# Shaping a minibinder for a RepB replication initiator

The target was a RepB family plasmid replication initiator protein from Psychrobacter, possibly a single domain of it.

Target sequence: MSSKKSKNEVVKTHRLNTALQKLSLAEIRLMQLAIIDARETGTGIDTVTPLPIHASRYAEAFGVTRQTAYEVLIDAETSLFKRYFTFLDERDGKPVKSHWVSQAKYLDDEAIIEIMLTPAVVKEITRIDAIEAKTLFTRFAL

Starting binder, 66 residues in three helices: DEFEELLRLIEELKTSGRENRPKIYVRISIVFFKIVLRIVEDSNPEKAKEIREDIEQLKKRLRELQ

Predicted complex (target, then binder):
């Protein structure tokens, strides 16, 4: 049992807990779509390639019309665009401020929102070390 | 555990035909919100209540798709 893993787990979990608690339910659903779609497709896992969020996927998952889903997602993205969170830099322990999203584009005809995730968010959703990611998300769930 | 389940379901989503993807996606959503629930339930009871209600809505949706 490494004290290094436990220490990193506590720091990362506290940071994410604070940031997640500030999001509305709709913003959490938007982030859920983004994380799952990015991991499924490999798209939007850098800071230069837009990630398309399809309102149809939200609509199917939550049992609403595509137009209702699109309107909810636009509202959620608009609110999320204004948010920031703070975390400690892994390299030196100093605070870093970051937004969740750096750009958004609305494709009304297709009911698609294209977003650019910030480097801090991309790092969290693309972690190569599944053991550290598992420790971050699940240690405190059990 | 829930994180292992999440990763397993995402792999299932990648390999599933279009017919099964909606059910798998709702299952993923349920697991994702359970993880979020674990994160917030001790520190934010009102948020936890909202998330539990969302999980129940997703479970209902899953039954409708089966």
């Amino acid at each position: 049992m490494s004290s290094k893993k436990s220490k990193n787990e506590v720091v990362k979990t506290h940071r994410l807990n604070t940031a997640l608690q500030k999001l509305s339910l709709a913003e959490i659903r938007l982030m859920q779509l983004a994380i799952i779609d990015a991991r499924e497709t490999g798209t939007g896992i850098d800071t230069v390639t837009p990630l398309p969020i399809h309102a149809s996927r939200y609509a199917e998952a939550f049992g609403v019309t595509r137009q209702t889903a699109y309107e909810v997602l636009i509202d959620a993205e608009t609110s999320l665009f204004k948010r920031y969170f703070t975390f400690l830099d892994e390299r030196d322990g100093k605070p870093v401020k970051s937004h969740w999203v750096s750009q958004a584009k609305y494709l009304d005809d297709e009911a698609i929102i294209e977003i650019m995730l910030t480097p801090a968010v991309v790092k969290e959703i693309t972690r190569i070390d599944a053991i550290e990611a598992k420790t971050l998300f699940t240690r405190f769930a059990l | 555990d829930e994180f292992e389940e999440l990763l397993r379901l995402i792999e299932e989503l990648k390999t599933s035909g279009r017919e099964n993807r909606p059910k798998i996606y709702v299952r993923i959503s349920i697991v994702f919100f359970k993880i979020v629930l674990r994160i917030v339930e001790d520190s934010n009871p009102e948020k936890a209540k909202e998330i539990r209600e969302d999980i129940e809505q997703l479970k209902k949706r899953l039954r409708e798709l089966q």

The site was mostly helical, with hydrophobic target residues such as I28, I36 and F62 among polar Q21, R29, Q32 and E40. The binder met it chiefly through helix 2. None of these binders was made or assayed; all structures and binding effects were computed.

Each design modified the current lead, initially the starting binder. Residues belong to the binder unless marked as the target's.

## 1. R38H and S43G

On helix 2, R38 grazed target A141 and S43 hydrogen-bonded to target Q21. Replacing both was predicted to boost binding, making this the current lead. H38 and G43 made only glancing contacts, but the binder shifted, bringing F32 and V36 against target I28. That hydrophobic packing may explain the gain.

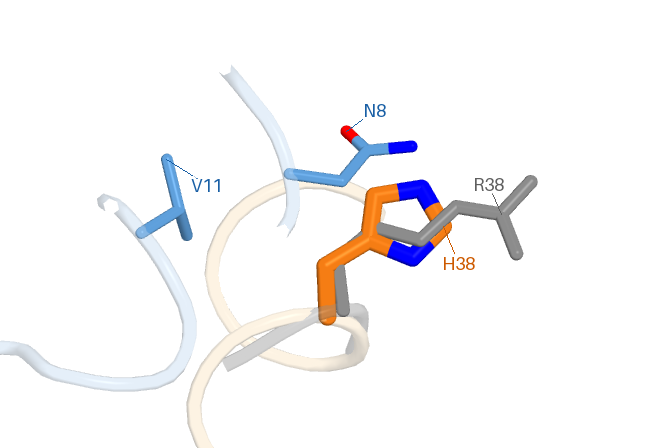
R38H near target N8 and V11, with the old binder overlaid on the new pose (old side chain gray, new orange, target blue). Dashes in these pictures mark polar contacts in a single prediction; a bond that most other predictions lack is treated as absent in the text.

## 2. L7I, P22I, Y25K and G43L

L7 and G43 brushed target R39 and Q21. On helix 2, P22 met target E60, and Y25 lay against target L33, R57 and A61. The result was a large predicted loss, with no reliable pose. Lysine probably could not replace the ring's broad packing surface, though any of the four replacements could have contributed.

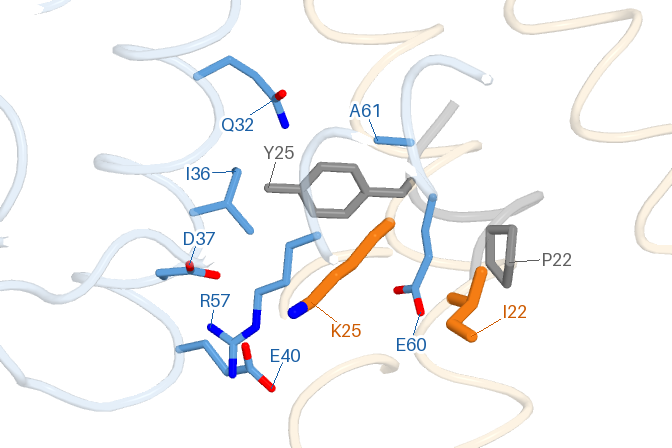
Y25K and P22I near target I36, R57, E60 and A61.

## 3. L13M, V26I, G43S and K59E

L13 on helix 1 touched target E40, V26 on helix 2 touched target A61, G43 grazed target Q21, and K59 had no steady partner. This design was predicted to diminish binding sharply. The new residues kept those contacts, but the pose moved and I10, V36 and I39 lost hydrophobic packing, a plausible cause.

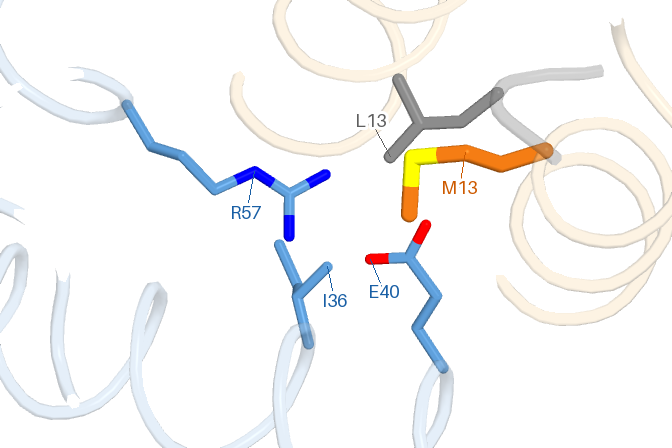
L13M beside target I36, E40 and R57.

## 4. V26I and I39A

V26 rested on target A61, while I39, further along helix 2, contacted target V11, N17 and L20. A large predicted loss followed. I26 still met target A61, and A39 traded its former contacts for a backbone hydrogen bond to target Q21. Both designs containing V26I fared badly, hinting that the extra bulk fitted poorly.

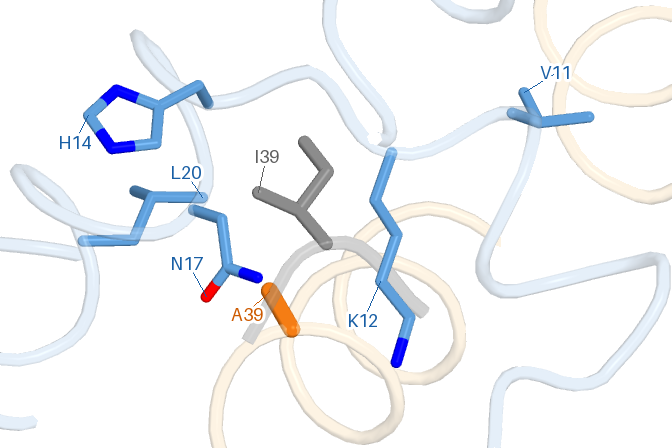
I39A near target V11, N17 and L20.

## 5. E41Q and R61L

E41 skimmed target K12. On helix 3, R61 hydrogen-bonded to the backbone of target E60 and A61 and leaned on target F62. Predicted binding fell steeply, and no dependable pose emerged. Leucine's side chain cannot donate hydrogen bonds, so an anchor was probably lost.

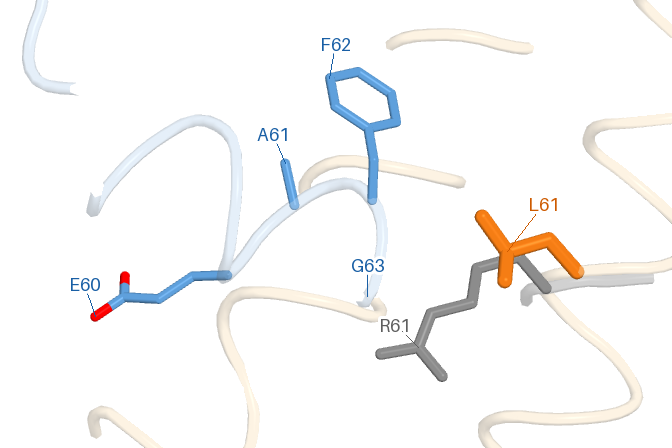
R61L beside target E60, A61, F62 and G63.

## 6. F3I and D54N

F3 on helix 1 touched target V11. D54 on helix 3 lay against target L25 and formed a salt bridge with target R29. The pair gave a predicted gain and became the current lead. In a shifted pose, I3 met target K134 and F137, while N54 and Q57 both hydrogen-bonded to target R29. Two neutral partners may have suited that arginine, though I3 could equally deserve credit.

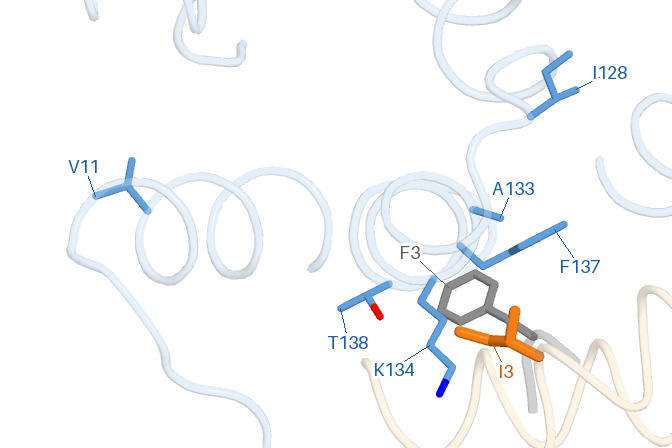
F3I near target V11, K134 and F137.

## 7. K14S, Y25R, I51R and Q57Y

K14 touched target E40, and Y25 hydrogen-bonded to target Q32 amid extensive packing. On helix 3, I51 grazed target L25 and I28, and Q57 bonded to target R29. Together the replacements were predicted to diminish binding greatly. S14 lost contact, while R51 and Y57 found target backbone hydrogen bonds. R25 paired with target E40 but sat near positively charged target R57. Repulsion and lost aromatic packing likely outweighed the new bonds.

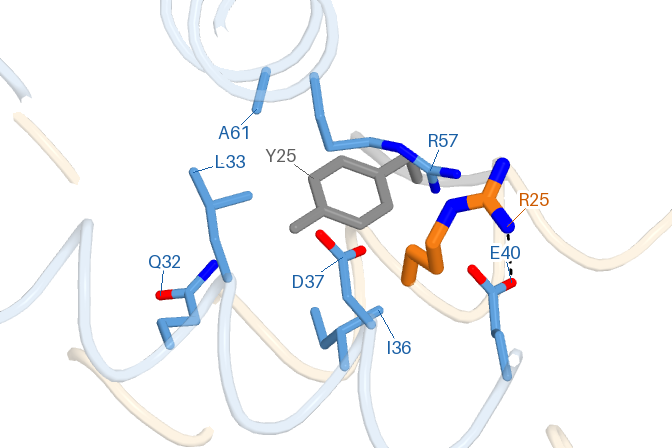
Y25R among target Q32, I36, E40 and R57.

## 8. V36T and E50Q

V36 on helix 2 lightly touched target I28, and E50 on helix 3 rested on target L25. The predicted loss was large. T36 and Q50 only grazed target L20 and L25, respectively, and Y25 and Q57 lost their bonds to target Q32 and R29. Threonine's hydroxyl may have been unwelcome in these hydrophobic surroundings.

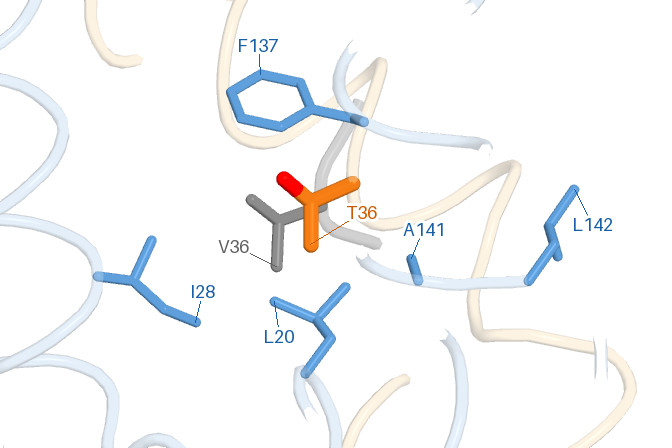
V36T near target L20 and I28.

## 9. E4A, I35M, K47Y and E50I

E4 formed a salt bridge with target K134, I35 brushed target F137, K47 bonded to target L23's backbone, and E50 touched target L25. Predicted binding was essentially unchanged, and the current lead stayed. A4 and M35 lacked steady contacts, I50 still met target L25, and Y47 added contacts with target L20 and Q21. Either these positions were tolerant or their effects cancelled.

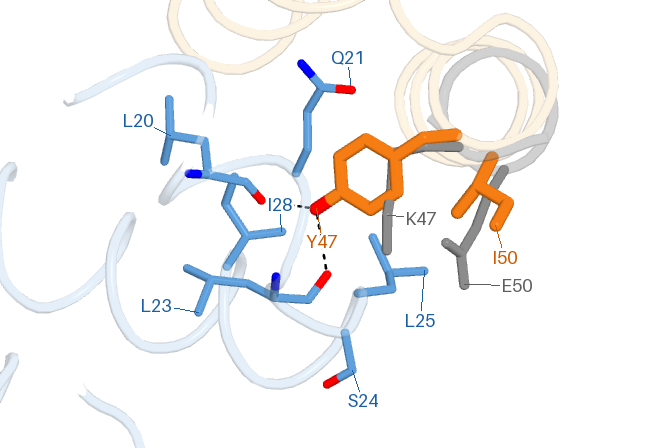
K47Y and E50I near target L20, Q21, L23 and L25.

## 10. F33K and V36L

In mid-helix 2, F33 lay across target I28, R29 and Q32, while V36 grazed target I28. This design brought a severe predicted loss and no trustworthy pose. Lysine would remove an aromatic surface and put positive charge beside target R29, a likely problem, although leucine might also have crowded the interface.

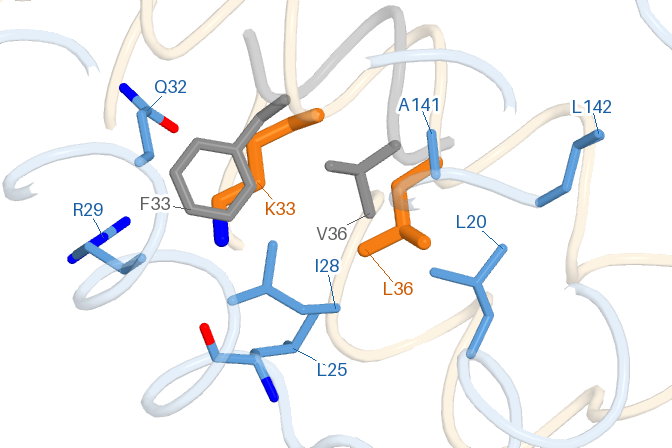
F33K and V36L near target I28, R29 and Q32.

## 11. L13K and F32S

L13 contacted target E40, and F32 on helix 2 covered target Q32 and I35. The replacements were predicted to diminish binding markedly. K13 gained a salt bridge to target E40, but S32 hardly reached target Q32, and Y25 and Q57 lost hydrogen bonds as the pose shifted. Serine was probably too small to fill the ring's space.

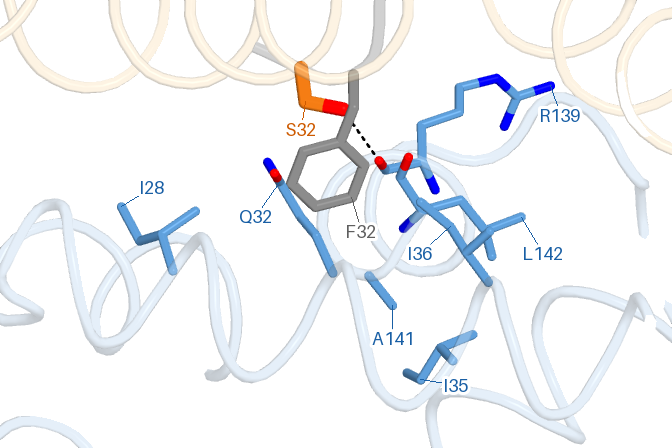
F32S near target Q32, I35 and I36.

## 12. L6Q and F32Q

L6 on helix 1 skimmed target I36, and F32 packed against target Q32 and I35. The outcome was a large predicted loss. Q6 had no steady partner. The binder's new Q32 touched target Q32 and I36, but Y25 and S29 both lost their bonds to target Q32. Phenylalanine may have helped seat those neighbours.

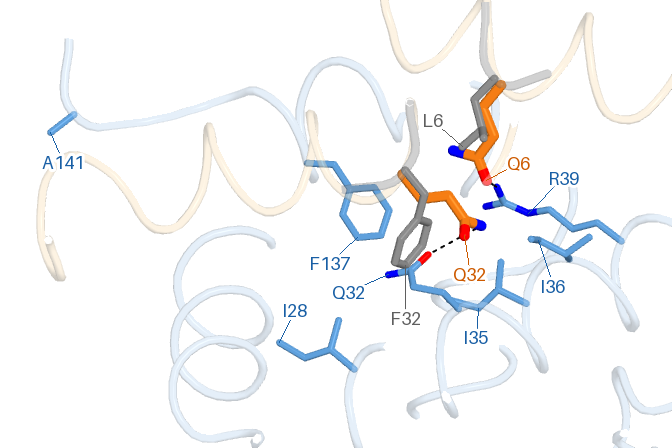
F32Q and L6Q near target Q32, I35 and I36.

## 13. E4G and R21L

E4 and R21 formed salt bridges with target K134 and E40, respectively, with R21 also near target R57. This design was predicted to diminish binding. Neither new residue held a steady contact. Since design 9 had tolerated losing the E4 bridge, R21 probably mattered more, although glycine could also have loosened helix 1.

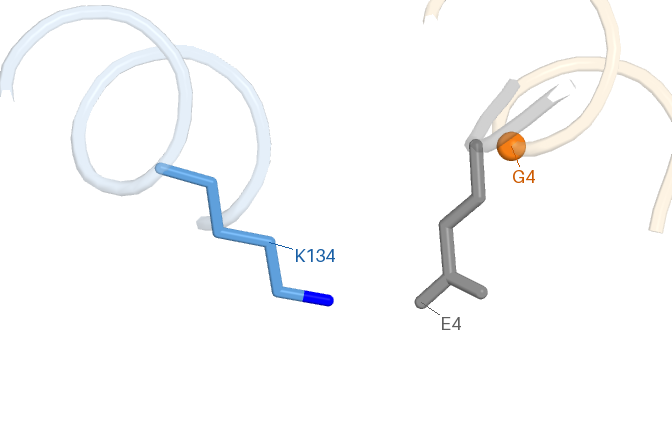
E4G near target K134.

## 14. H38R, I39A, K47L and K60R

H38 and K60 lacked steady partners, I39 touched target N17 and L20, and K47 on helix 3 bonded to target L23's backbone. The set was predicted to boost binding and became the current lead. Neither arginine made steady contact. A39 touched target N17 and bonded through its backbone to target Q21, while L47 packed against target Q21 and I28. V36, V40 and N44 also gained contacts, suggesting a snugger fit. I39A had accompanied a loss in design 4, so its effect apparently depended on the other replacements.

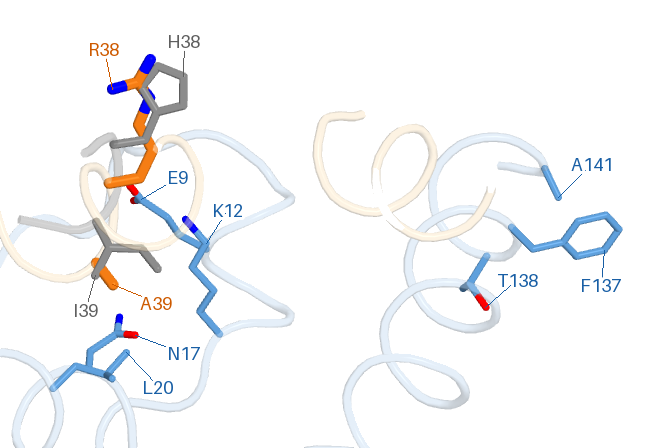
I39A and H38R near target K12, N17 and L20.

## 15. F33M, D42N, G43S and N54D

F33 covered target I28, R29 and Q32, D42 had no steady partner, G43 grazed target Q21, and N54 bonded to target R29. A predicted loss resulted. S43 regained its hydrogen bond and D54 its salt bridge, but M33 left target Q32 for L25, and Y25 and A39 lost hydrogen bonds. The restored polar contacts apparently could not offset the disturbance along helix 2.

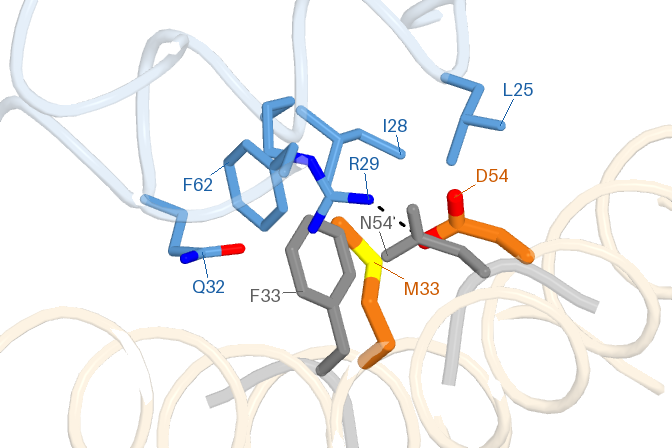
F33M and N54D near target L25, I28, R29 and Q32.

## 16. L13W, F32T, F33W and E50I

L13 touched target E40, E50 grazed target L25, and the two phenylalanines together covered target I28, R29, Q32 and I35. The predicted loss was severe, leaving no credible pose. Shrinking one central ring while enlarging the other probably spoiled the fit.

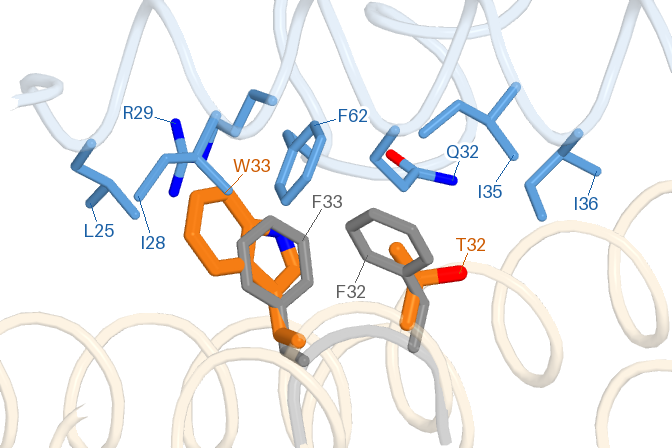
F33W and F32T overlaid on the earlier design's pose, near target I28, R29, Q32 and I35.

## 17. L47V and E50I

L47 lay against target Q21 and I28, and E50 brushed target L25. These replacements were predicted to diminish binding. I50 packed against target L25, but V47 made no steady contact, and V36 and A39 lost contacts too. With E50I tolerated in design 9, valine's shorter reach was the likelier cause.

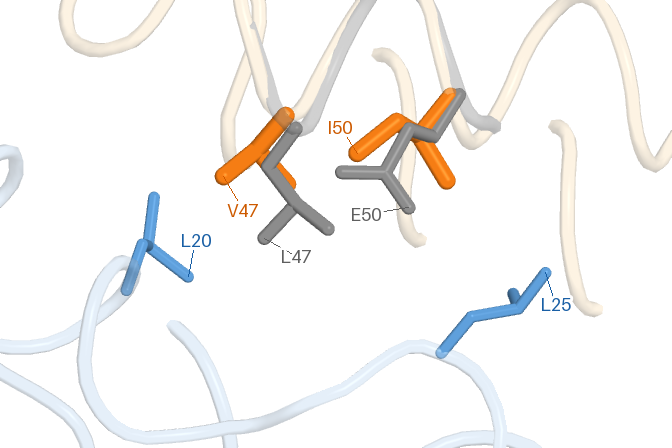
L47V and E50I near target L20 and L25, with the old binder overlaid on the new pose.

## 18. L13K, K14E, S29N and E50P

L13 and K14 both touched target E40, S29 on helix 2 hydrogen-bonded to target Q32, and E50 grazed target L25. Predicted binding dropped heavily. K13 and E14 formed salt bridges with target E40 and R139, respectively, but K13 neared target R57, R21 lost its bridge, and N29 made only glancing contacts. Those changes probably hurt, and proline may have distorted helix 3.

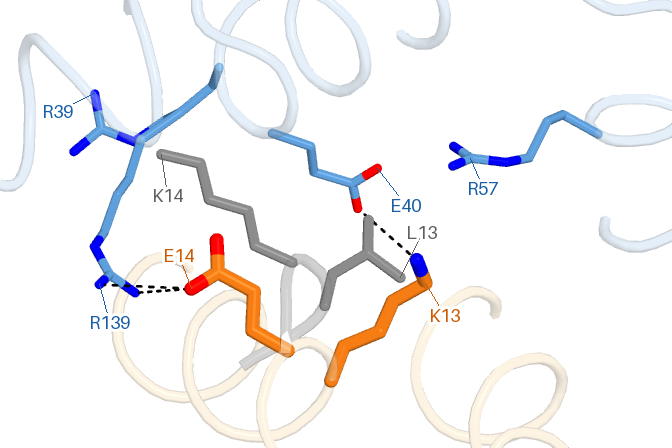
L13K and K14E near target E40, R57 and R139.

## 19. R21K, F32Y, R38E and V40W

On helix 2, R21 paired with target E40, F32 touched target Q32 and I35, R38 had no steady partner, and V40 met target L20 and Q21. The design gave a predicted loss. K21 kept the salt bridge and E38 remained unpaired, but Y32 left target I35 for F137, and W40 turned to target A141. Tryptophan's bulk may explain why A39 and L47 lost contact with target Q21.

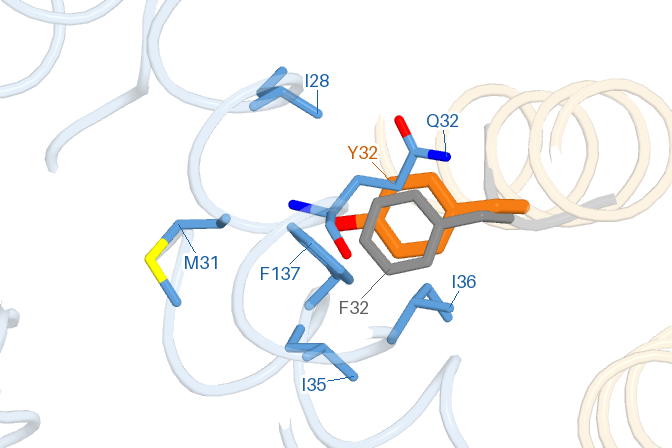
F32Y near target Q32, I35 and F137.

## What the predictions favored

Design 14 was best overall, with a confidently modelled interface and a large predicted gain over the start. It carried F3I, I39A, S43G, K47L, D54N and K60R, with position 38 back to arginine.

Final sequence: DEIEELLRLIEELKTSGRENRPKIYVRISIVFFKIVLRAVEDGNPELAKEIRENIEQLKRRLRELQ

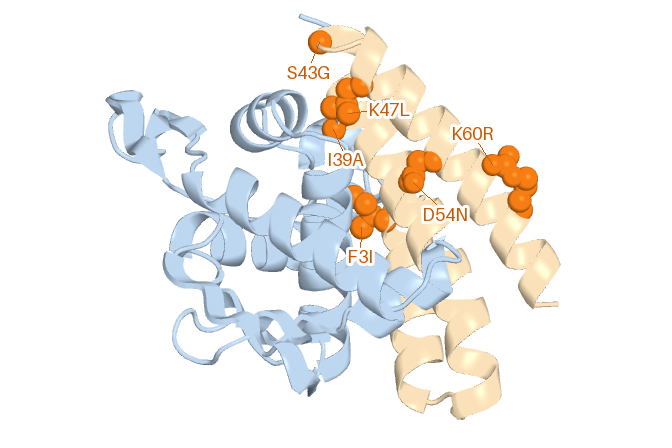
The final complex, with target pale blue, binder pale orange and side chains differing from the start as orange spheres.

Because replacements always came in groups, single-position preferences remained inferences. The predictions favored an aromatic core on helix 2: Y25 against target L33, I36 and A61, and F32 and F33 over target I28, Q32 and I35. Y25 and a small, polar S29 supplied hydrogen bonds to target Q32.

Near target L20, Q21 and I28, they favored compact V36, A39, V40 and G43, together with the longer hydrophobic L47. At the edges, they favored a positive residue at 21 for target E40, the amides N54 and Q57 for target R29, and R61 for the target backbone at E60.

They disfavored replacing the central rings, enlarging V26 or V40, shortening L47 to valine, and gaining salt bridges at the expense of core packing.